# Fitting a minibinder to a DUF4136 protein from Insolitispirillum peregrinum

A surface that mixes aromatic rings with charged and small polar groups poses a chemical problem: a binder must cover the rings without stranding the polar groups away from water. The site studied here, on the DUF4136 domain-containing protein of Insolitispirillum peregrinum, was such a surface. Every structure and binding outcome described below was computed rather than measured.

Target sequence: MLRRVITGLAVLASSLLGACEDAPVSTVLYSSGQASTYLDYVASRGALLVEPLNNPFSVGQTWFSETLAGMVRNSISYRTLSTTGDERRAMETKFRLRFVFDPPDGYDPRQMCQGVAPAEHQTRDHLVVLAVFCNDGEMEAAVRGSVIYPNQPGDKQFEALINQMIRQMFAPPSPGGP

Starting sequence of the 78-residue minibinder: MTAREFMFDAARVFEFDLEEYLKFNEVLERKLEKKGKTLDDDISDLIKLFFDVLGEELKDKGFSPEEIEKTFEKILKR

Modelled complex:
Amino acid sequence: MLRRVITGLAVLASSLLGACEDAPVSTVLYSSGQASTYLDYVASRGALLVEPLNNPFSVGQTWFSETLAGMVRNSISYRTLSTTGDERRAMETKFRLRFVFDPPDGYDPRQMCQGVAPAEHQTRDHLVVLAVFCNDGEMEAAVRGSVIYPNQPGDKQFEALINQMIRQMFAPPSPGGP
Amino acid sequence: MTAREFMFDAARVFEFDLEEYLKFNEVLERKLEKKGKTLDDDISDLIKLFFDVLGEELKDKGFSPEEIEKTFEKILKR
Repeated sequence: MLRRVITGLAVLASSLLGACEDAPVSTVLYSSGQASTYLDYVASRGALLVEPLNNPFSVGQTWFSETLAGMVRNSISYRTLSTTGDERRAMETKFRLRFVFDPPDGYDPRQMCQGVAPAEHQTRDHLVVLAVFCNDGEMEAAVRGSVIYPNQPGDKQFEALINQMIRQMFAPPSPGGP
Repeated sequence: MTAREFMFDAARVFEFDLEEYLKFNEVLERKLEKKGKTLDDDISDLIKLFFDVLGEELKDKGFSPEEIEKTFEKILKR
């Protein structure tokens, strides 16, 4: 009886510990401390522009841009926020959120706010994502993330990665500090 | 409703530009600090504070005191 219970618990524990679920990893590279405030301002005026500067998937660019914009919108539940991938539908477009996928080693995320996509891609067993929030040419926040390479934007691990990165970028200010 | 939420709604209704938004949040935060509060505290009982922070600028934009008060009350009812 006791050995069977221990074996059952060990199997369940091993399944939980050894699960093949791919958890995204992300890190804030830079924050001016102003990104949340500027996001709130843009949201008070209209839709936030979301711009992938490249596309790691075999899908159309317009569809990918709008799909990614929808994921950004859904990542921020504490704020009324509209997003779009179409610059003509956005407001306050000096503020925009840009993405680069699979950048080569040494690519500087500040170039994303200058509109400079990497010339080449480095595809690995994990998709690497850079996200920056731009105030015109100035980078206000940057996050790097990675996840096991998804087959399509709708894959659970890709959505989880985007959600995590955006929440880190725009975390609400804590009481008593920036 | 927090002070931050009120300012977001006011910015949308009165169409603040970026400089106004930043300035008013800074002034409001300073005044709240004197009362031992932050932008994330509930401030429904402090409508006069928002008149202090916003009133003169809104009058300069052409809003009457009656319009400002009615709008503030509408925002606070959310």

The site centred on a target helix carrying Thr37, Tyr38, Asp40, Tyr41, Ala43, Ser44 and Arg45. Nearby lay a loop with Tyr78, Arg79 and Thr80, and a strand with Phe95. The binder approached with its first two helices. Each variant was built on and compared with the reference, meaning the best design so far, which was initially the starting sequence.

## 1. Phe8 to Leu, Leu18 to Ile and Leu22 to Ile

Three hydrophobic binder residues changed together. Phe8, in the first helix, had rested against the target's Asp40, Ala43, Ser44 and Arg79. In the second helix, Leu22 had touched target Tyr38, while Leu18 had met Tyr38, Tyr41 and Phe95 and hydrogen-bonded to Tyr41 through its backbone.

This variant was predicted to bind far less avidly than the reference. It could not be placed reliably on the target. All three side chains remained hydrophobic, which suggested that shape mattered, but no single replacement could be blamed.

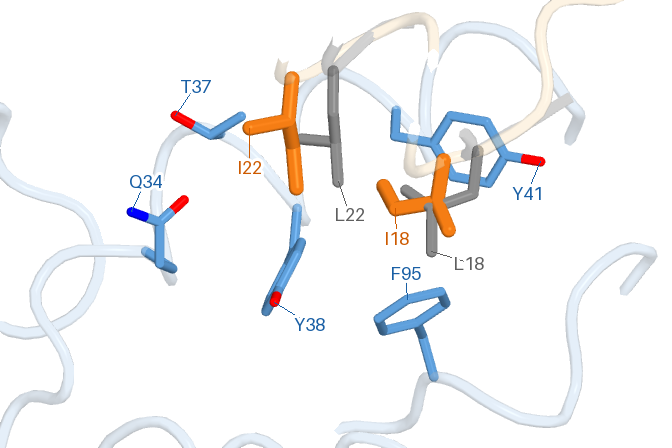
Leu18 to Ile and Leu22 to Ile are shown near target Tyr38, Tyr41 and Phe95, with old side chains in gray, new ones in orange and target residues in blue. These views use one predicted model apiece and draw its polar contacts as dashes; the text follows the consensus of the predictions, so the two can differ.

## 2. Phe8 to Glu

Glutamate replaced the binder ring that had covered target Asp40, Ala43, Ser44 and Arg79. The computed effect on binding was strongly unfavorable, and no dependable arrangement of the complex emerged. The replacement probably removed useful nonpolar surface while bringing a negative charge close to Asp40.

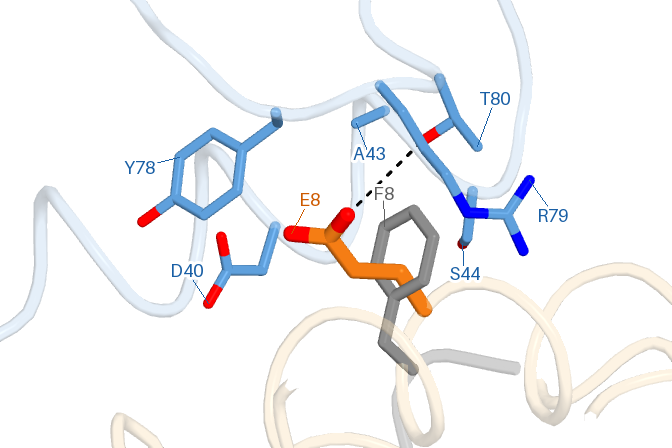
Phe8 to Glu is shown with target Asp40, Ala43, Ser44 and Arg79.

## 3. Arg12 to Leu

The binder's Arg12, in the first helix, had lain against target Ser44. On this prediction, leucine there would make binding much weaker. The variant's position on the target was uncertain, leaving no contacts to interpret. Arginine's long reach and polar tip may have suited this polar spot better than a short, oily side chain.

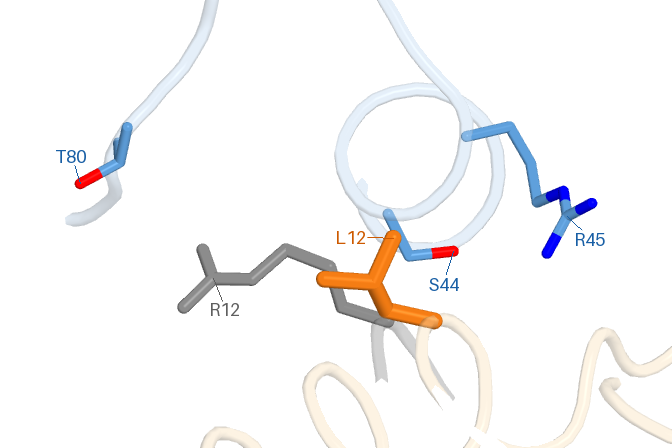
Arg12 to Leu is shown with target Ser44, Arg45 and Thr80.

## 4. Leu18 to Lys

Lysine replaced the binder leucine that had nestled among target Tyr38, Tyr41 and Phe95. One would have expected this variant to bind far more weakly than the reference. Again the model found no convincing fit. Enclosing a charged amine among rings costs it contact with water, and lysine also lacks leucine's branched shape.

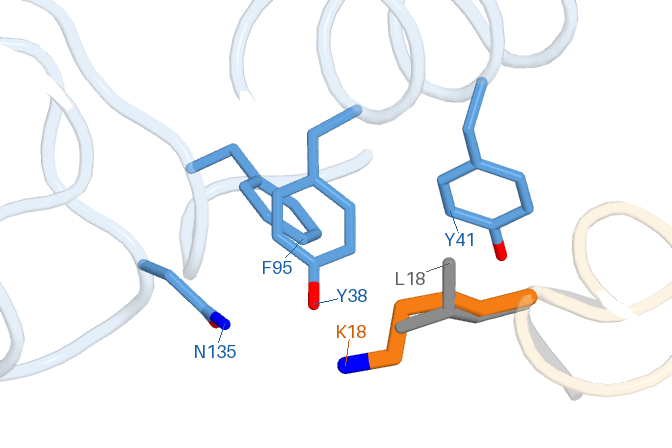
Leu18 to Lys is shown with target Tyr38, Tyr41 and Phe95.

## 5. Phe8 to Asn

A small, neutral amide replaced the binder's Phe8, which had touched target Asp40, Ala43, Ser44 and Arg79. The variant was predicted to bind much less avidly, and its placement was unreliable. Because asparagine is uncharged, repulsion could not explain both this result and the glutamate one. Loss of hydrophobic bulk was the likelier common cause.

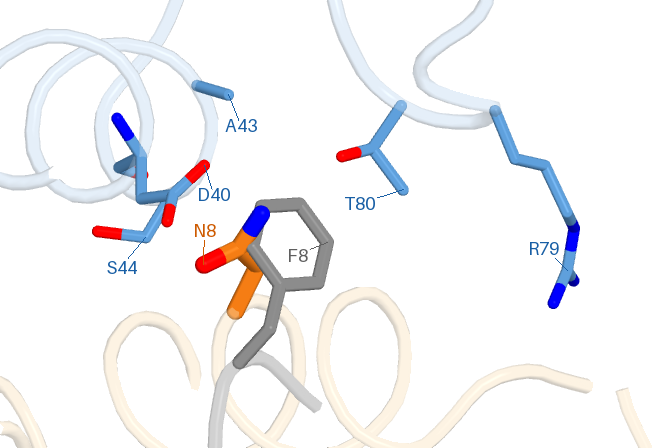
Phe8 to Asn is shown with target Asp40, Ala43, Ser44 and Arg79.

## 6. Glu5 to Asp

The binder's Glu5, in the first helix, had made no consistent contact with the target. Shortening it to aspartate had a strongly favorable predicted effect on binding, and this variant became the reference.

Asp5 formed a salt bridge with target Arg79. Since the charge was unchanged, the gain probably came from geometry: with one methylene fewer, the carboxylate had less freedom and may have sat better against the target loop.

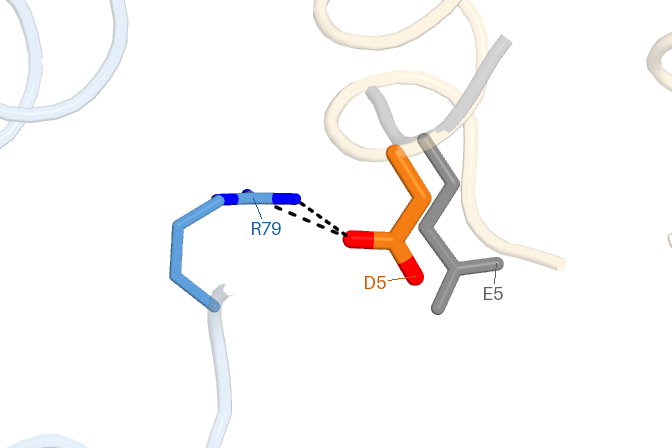
Glu5 to Asp is shown with target Arg79.

## 7. Leu18 to Val

Valine replaced the binder's Leu18, which had contacted target Tyr38, Tyr41 and Phe95. On this prediction, the replacement would make binding much weaker.

Val18 kept all three partners and the backbone hydrogen bond to Tyr41, so the contacts alone did not explain the loss. Valine is shorter and branches next to the backbone, so it may have filled the space less well or strained the helix.

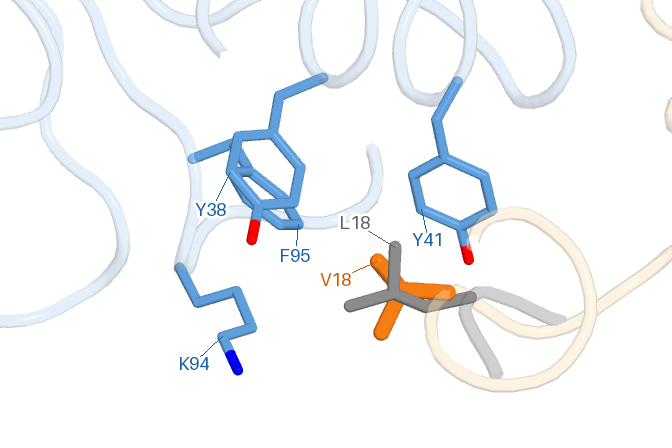
Leu18 to Val is shown with target Tyr38, Tyr41 and Phe95.

## 8. Leu18 to Ile

The binder's Leu18, lying against target Tyr38, Tyr41 and Phe95, was exchanged for its isomer, this time on its own. One would have expected the variant to bind more weakly than the reference.

Ile18 also preserved the ring contacts and the backbone hydrogen bond, and it cost less than valine. Restoring leucine's volume apparently helped, but the position of the branch seemed to matter too.

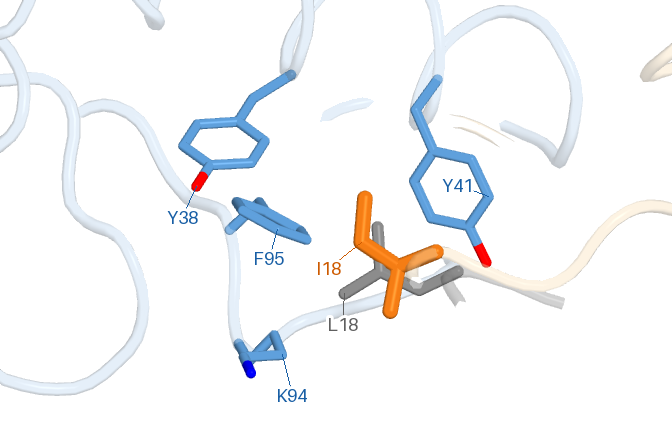
Leu18 to Ile is shown with target Tyr38, Tyr41, Lys94 and Phe95.

## 9. Phe8 to Ile

In the current reference, the binder's Phe8 had touched target Ala43, Ser44 and Arg79. The isoleucine variant was predicted to bind more avidly, and it became the reference, with Asp5 retained.

Ile8 kept Ala43 and Ser44, left Arg79, and reached Asp40 and Tyr78. The binder's Arg4 also settled against those last two target residues, forming a salt bridge with Asp40. Meanwhile, the Asp5 salt bridge and the Leu18 backbone hydrogen bond were lost. A compact hydrophobic side chain may have let the first helix seat differently, with gains that outweighed the losses.

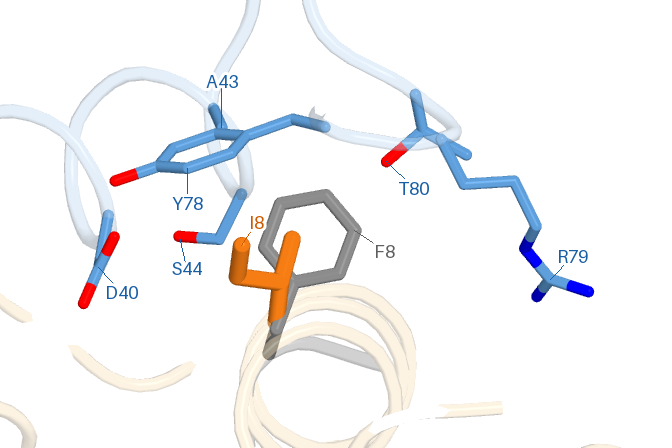
Phe8 to Ile is shown with target Asp40, Ala43, Ser44, Tyr78 and Arg79.

## 10. Asp9 to Tyr

The binder's Asp9 had only grazed target Thr80. Replacing it with tyrosine had essentially no computed effect on binding, so the reference stayed as it was.

Tyr9 lay against Thr80, which also gained a contact with binder Ile8 and a hydrogen bond with binder Asp5. Extra contacts thus did not guarantee a better design, perhaps because these formed at the rim of the site.

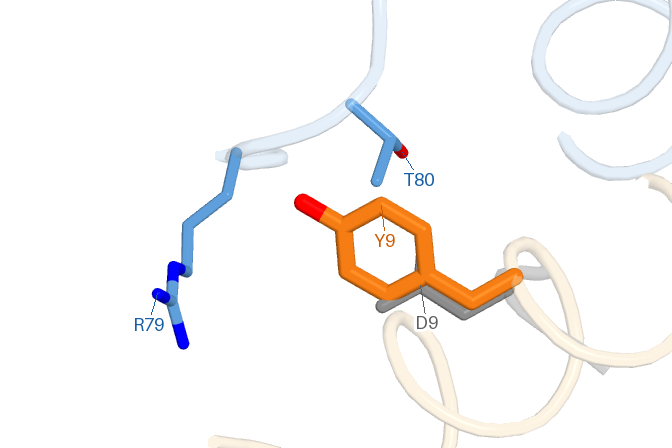
Asp9 to Tyr is shown with target Arg79 and Thr80.

## 11. Asn25 to Lys

The binder's Asn25, in the second helix, had touched target Thr37 and hydrogen-bonded to it. On this prediction, lysine would make binding weaker.

Lys25 kept both interactions, and binder Leu18 regained its backbone hydrogen bond to target Tyr41. The contacts therefore offered no explanation, although holding a long, flexible side chain in place may have carried a cost.

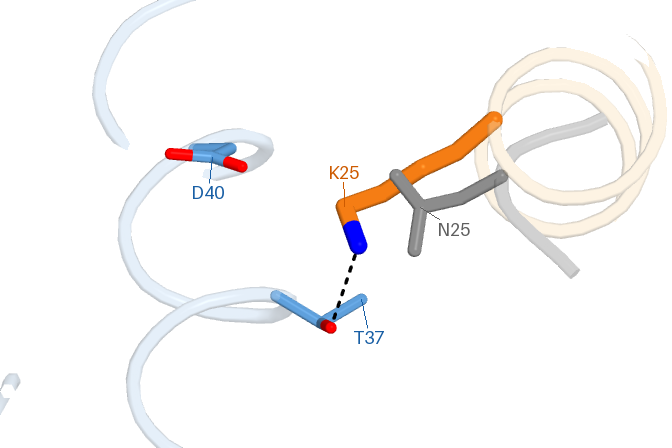
Asn25 to Lys is shown with target Thr37 and Asp40.

## 12. Arg4 to Met

Methionine replaced the binder's Arg4, which had leaned on target Tyr78 and Asp40 and formed a salt bridge with the latter. One would have expected this variant to bind far more weakly.

Met4 still touched Asp40 but lost the salt bridge and Tyr78. Elsewhere on the binder, Ile8 left Tyr78, Asn25 no longer rested on Thr37, and Asp5 lost a hydrogen bond to the backbone of Arg79. Arginine's flat, charged tip can pair with an acid while lying against a ring, and it probably anchored this end of the helix.

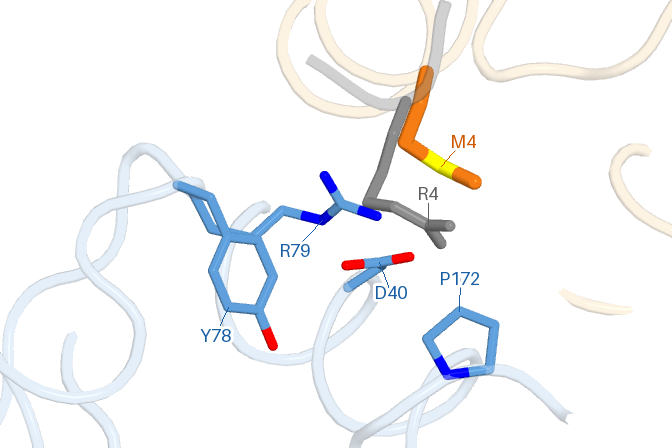
Arg4 to Met is shown with target Asp40, Tyr78 and Arg79.

## 13. Leu18 to Tyr

An aromatic side chain replaced the binder leucine lying among target Tyr38, Tyr41 and Phe95. The variant was predicted to bind far less avidly than the reference.

Tyr18 kept Tyr41 and Phe95 but traded Tyr38 for Lys94, and binder Tyr21 picked up Thr37. In the first helix, Arg4 and Ile8 left target Tyr78, Asp5 lost its hydrogen bond to the Arg79 backbone, and Arg4 approached the like charge of Arg79. The ring was probably too large for leucine's space and shifted the whole binder.

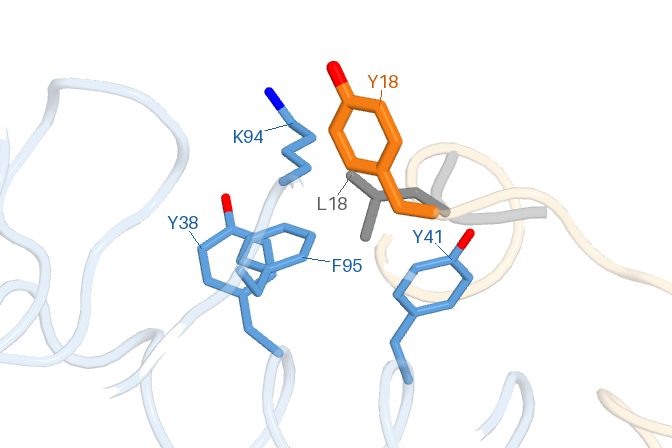
Leu18 to Tyr is shown with target Tyr38, Tyr41, Lys94 and Phe95.

## 14. Ile8 to Leu, Asn25 to Gln and Arg78 to Trp

The binder's Ile8 had contacted target Asp40, Ala43, Ser44 and Tyr78, and its Asn25 had hydrogen-bonded to Thr37. Its C-terminal Arg78 had made a backbone hydrogen bond to target Arg79, despite their like charges. The predicted effect of the three replacements on binding was strongly unfavorable.

Leu8 retained only Asp40, Gln25 merely brushed Thr37, and Trp78 found no lasting partner. Binder Asp5 and Arg12 lost hydrogen bonds to the target backbone at Arg79 and Ala43, respectively, and Leu22 left Tyr38. Both helices seemed to have loosened, but the responsibility could not be divided among the replacements.

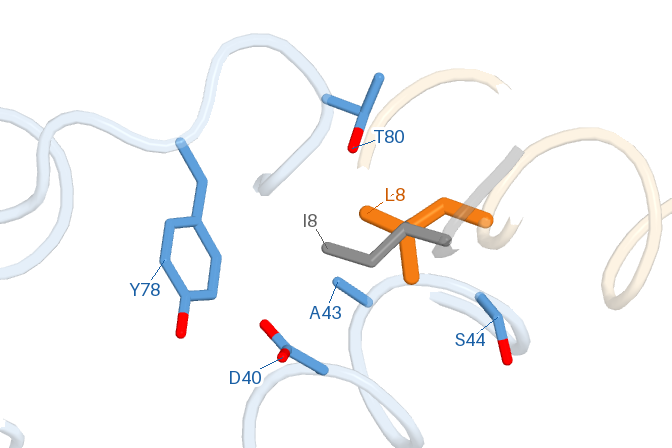
Ile8 to Leu is shown with target Asp40, Ala43, Ser44 and Tyr78.

## 15. Tyr21 to Phe, Glu29 to Met and Glu33 to Lys

All three replacements lay in the binder's second helix. Tyr21 had rested on target Asp40 and Tyr41, Glu29 had lacked a regular partner, and Glu33 had skimmed Pro175. On this prediction, the combination would make binding stronger. It became the reference, carrying Asp5 and Ile8 forward.

Phe21 kept both of tyrosine's partners, while Met29 and Lys33 made no steady contact. Binder Met7 now touched target Asp40, and Leu18 recovered its backbone hydrogen bond to Tyr41. Dropping a hydroxyl may have eased burial of the ring, or removing two acids may have helped electrostatically. No variant separated these possibilities.

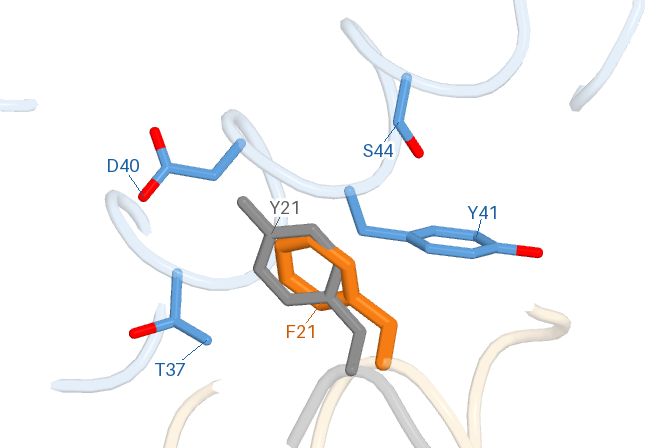
Tyr21 to Phe is shown with target Thr37, Asp40, Tyr41 and Ser44.

## 16. Met1 to Gln

The binder's N-terminal Met1 had made only glancing contact with target Arg79. One would have expected the glutamine variant to bind more weakly than the reference.

Gln1 touched Arg79 just as lightly, and binder Asp9 gained a salt bridge with that arginine. These contacts did not account for the decline.

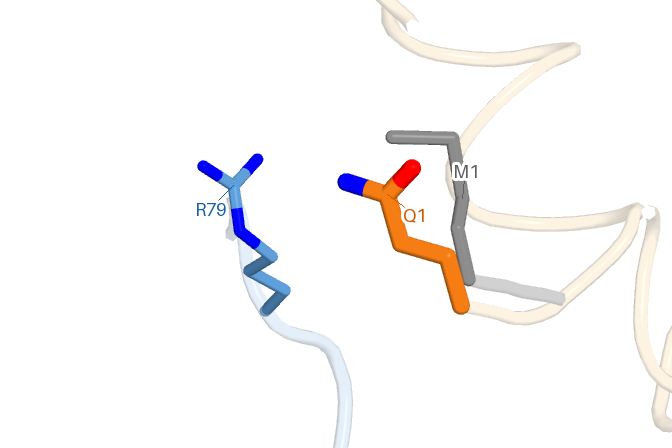
Met1 to Gln is shown with target Arg79.

## 17. Ile8 to Val, Glu15 to Asp and Asn25 to Asp

The binder's Ile8 had met target Asp40, Ala43, Ser44 and Tyr78. Its loop residue Glu15 had lightly touched Arg45, and Asn25 by now only brushed Thr37. The variant was predicted to bind far less avidly.

Asp15 formed a salt bridge with target Arg45, binder Phe16 made a backbone hydrogen bond to the same residue, and Asp25 hydrogen-bonded to Thr37. However, Val8 and Arg4 both lost Tyr78, Arg4 moved against the like-charged Arg79, and Asp5 lost its hold on Arg79. The new polar bonds apparently could not offset disruption at the target loop, though no single replacement could be held responsible.

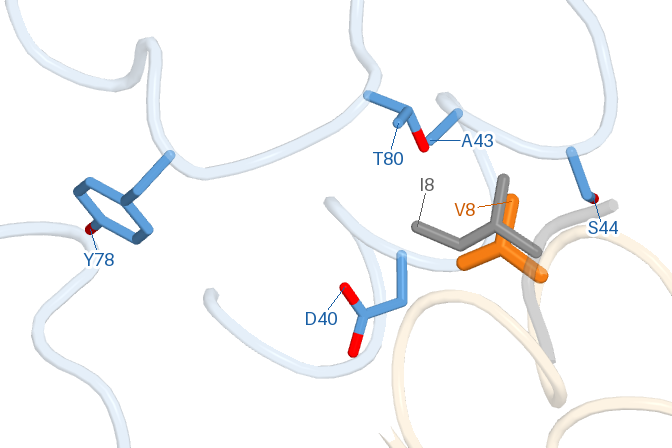
Ile8 to Val is shown with target Asp40, Ala43, Ser44 and Tyr78.

## The resulting design

The best design overall was variant 15, which combined Glu5 to Asp, Phe8 to Ile, Tyr21 to Phe, Glu29 to Met and Glu33 to Lys. It was predicted to bind far better than the starting design, and its interface was modelled with confidence.

Final sequence: MTARDFMIDAARVFEFDLEEFLKFNEVLMRKLKKKGKTLDDDISDLIKLFFDVLGEELKDKGFSPEEIEKTFEKILKR

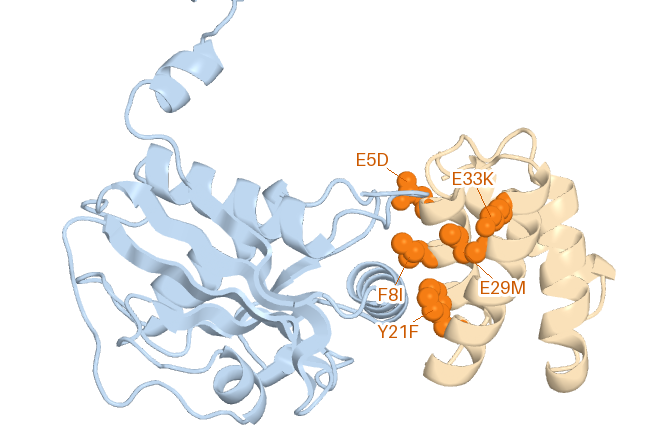
The whole final complex is shown with the target in pale blue, the binder in pale orange and the side chains that differ from the start as orange spheres.

## What this target wanted from a binder

The predictions favored two hydrophobic anchors of particular shapes. Binder position 18 did best with leucine among target Tyr38, Tyr41 and Phe95, ahead of isoleucine, valine, tyrosine and lysine. Beside it, Leu22 covered Tyr38 and an aromatic ring at position 21 covered Asp40 and Tyr41. Position 8 did best with isoleucine, spanning target Asp40, Ala43, Ser44 and Tyr78. Phenylalanine was workable there, whereas glutamate and asparagine were strongly disfavored.

Around these anchors, the predictions favored well-placed polar groups: arginine at binder position 4 for target Asp40 and Tyr78, aspartate at 5 for Arg79 and its backbone, and arginine at 12 for Ser44 and the Ala43 backbone. Position 9 tolerated either aspartate or tyrosine, while Met1 and Asn25 fared better than their tested alternatives.

The models argued against making either anchor polar, changing the size or branching of Leu18, or trading the binder's Arg4 or Arg12 for a hydrophobic residue. They also argued against adding bonds at the rim at the expense of target Tyr78 and Arg79, since contacts with that pair were repeatedly lost in variants predicted to bind much more weakly.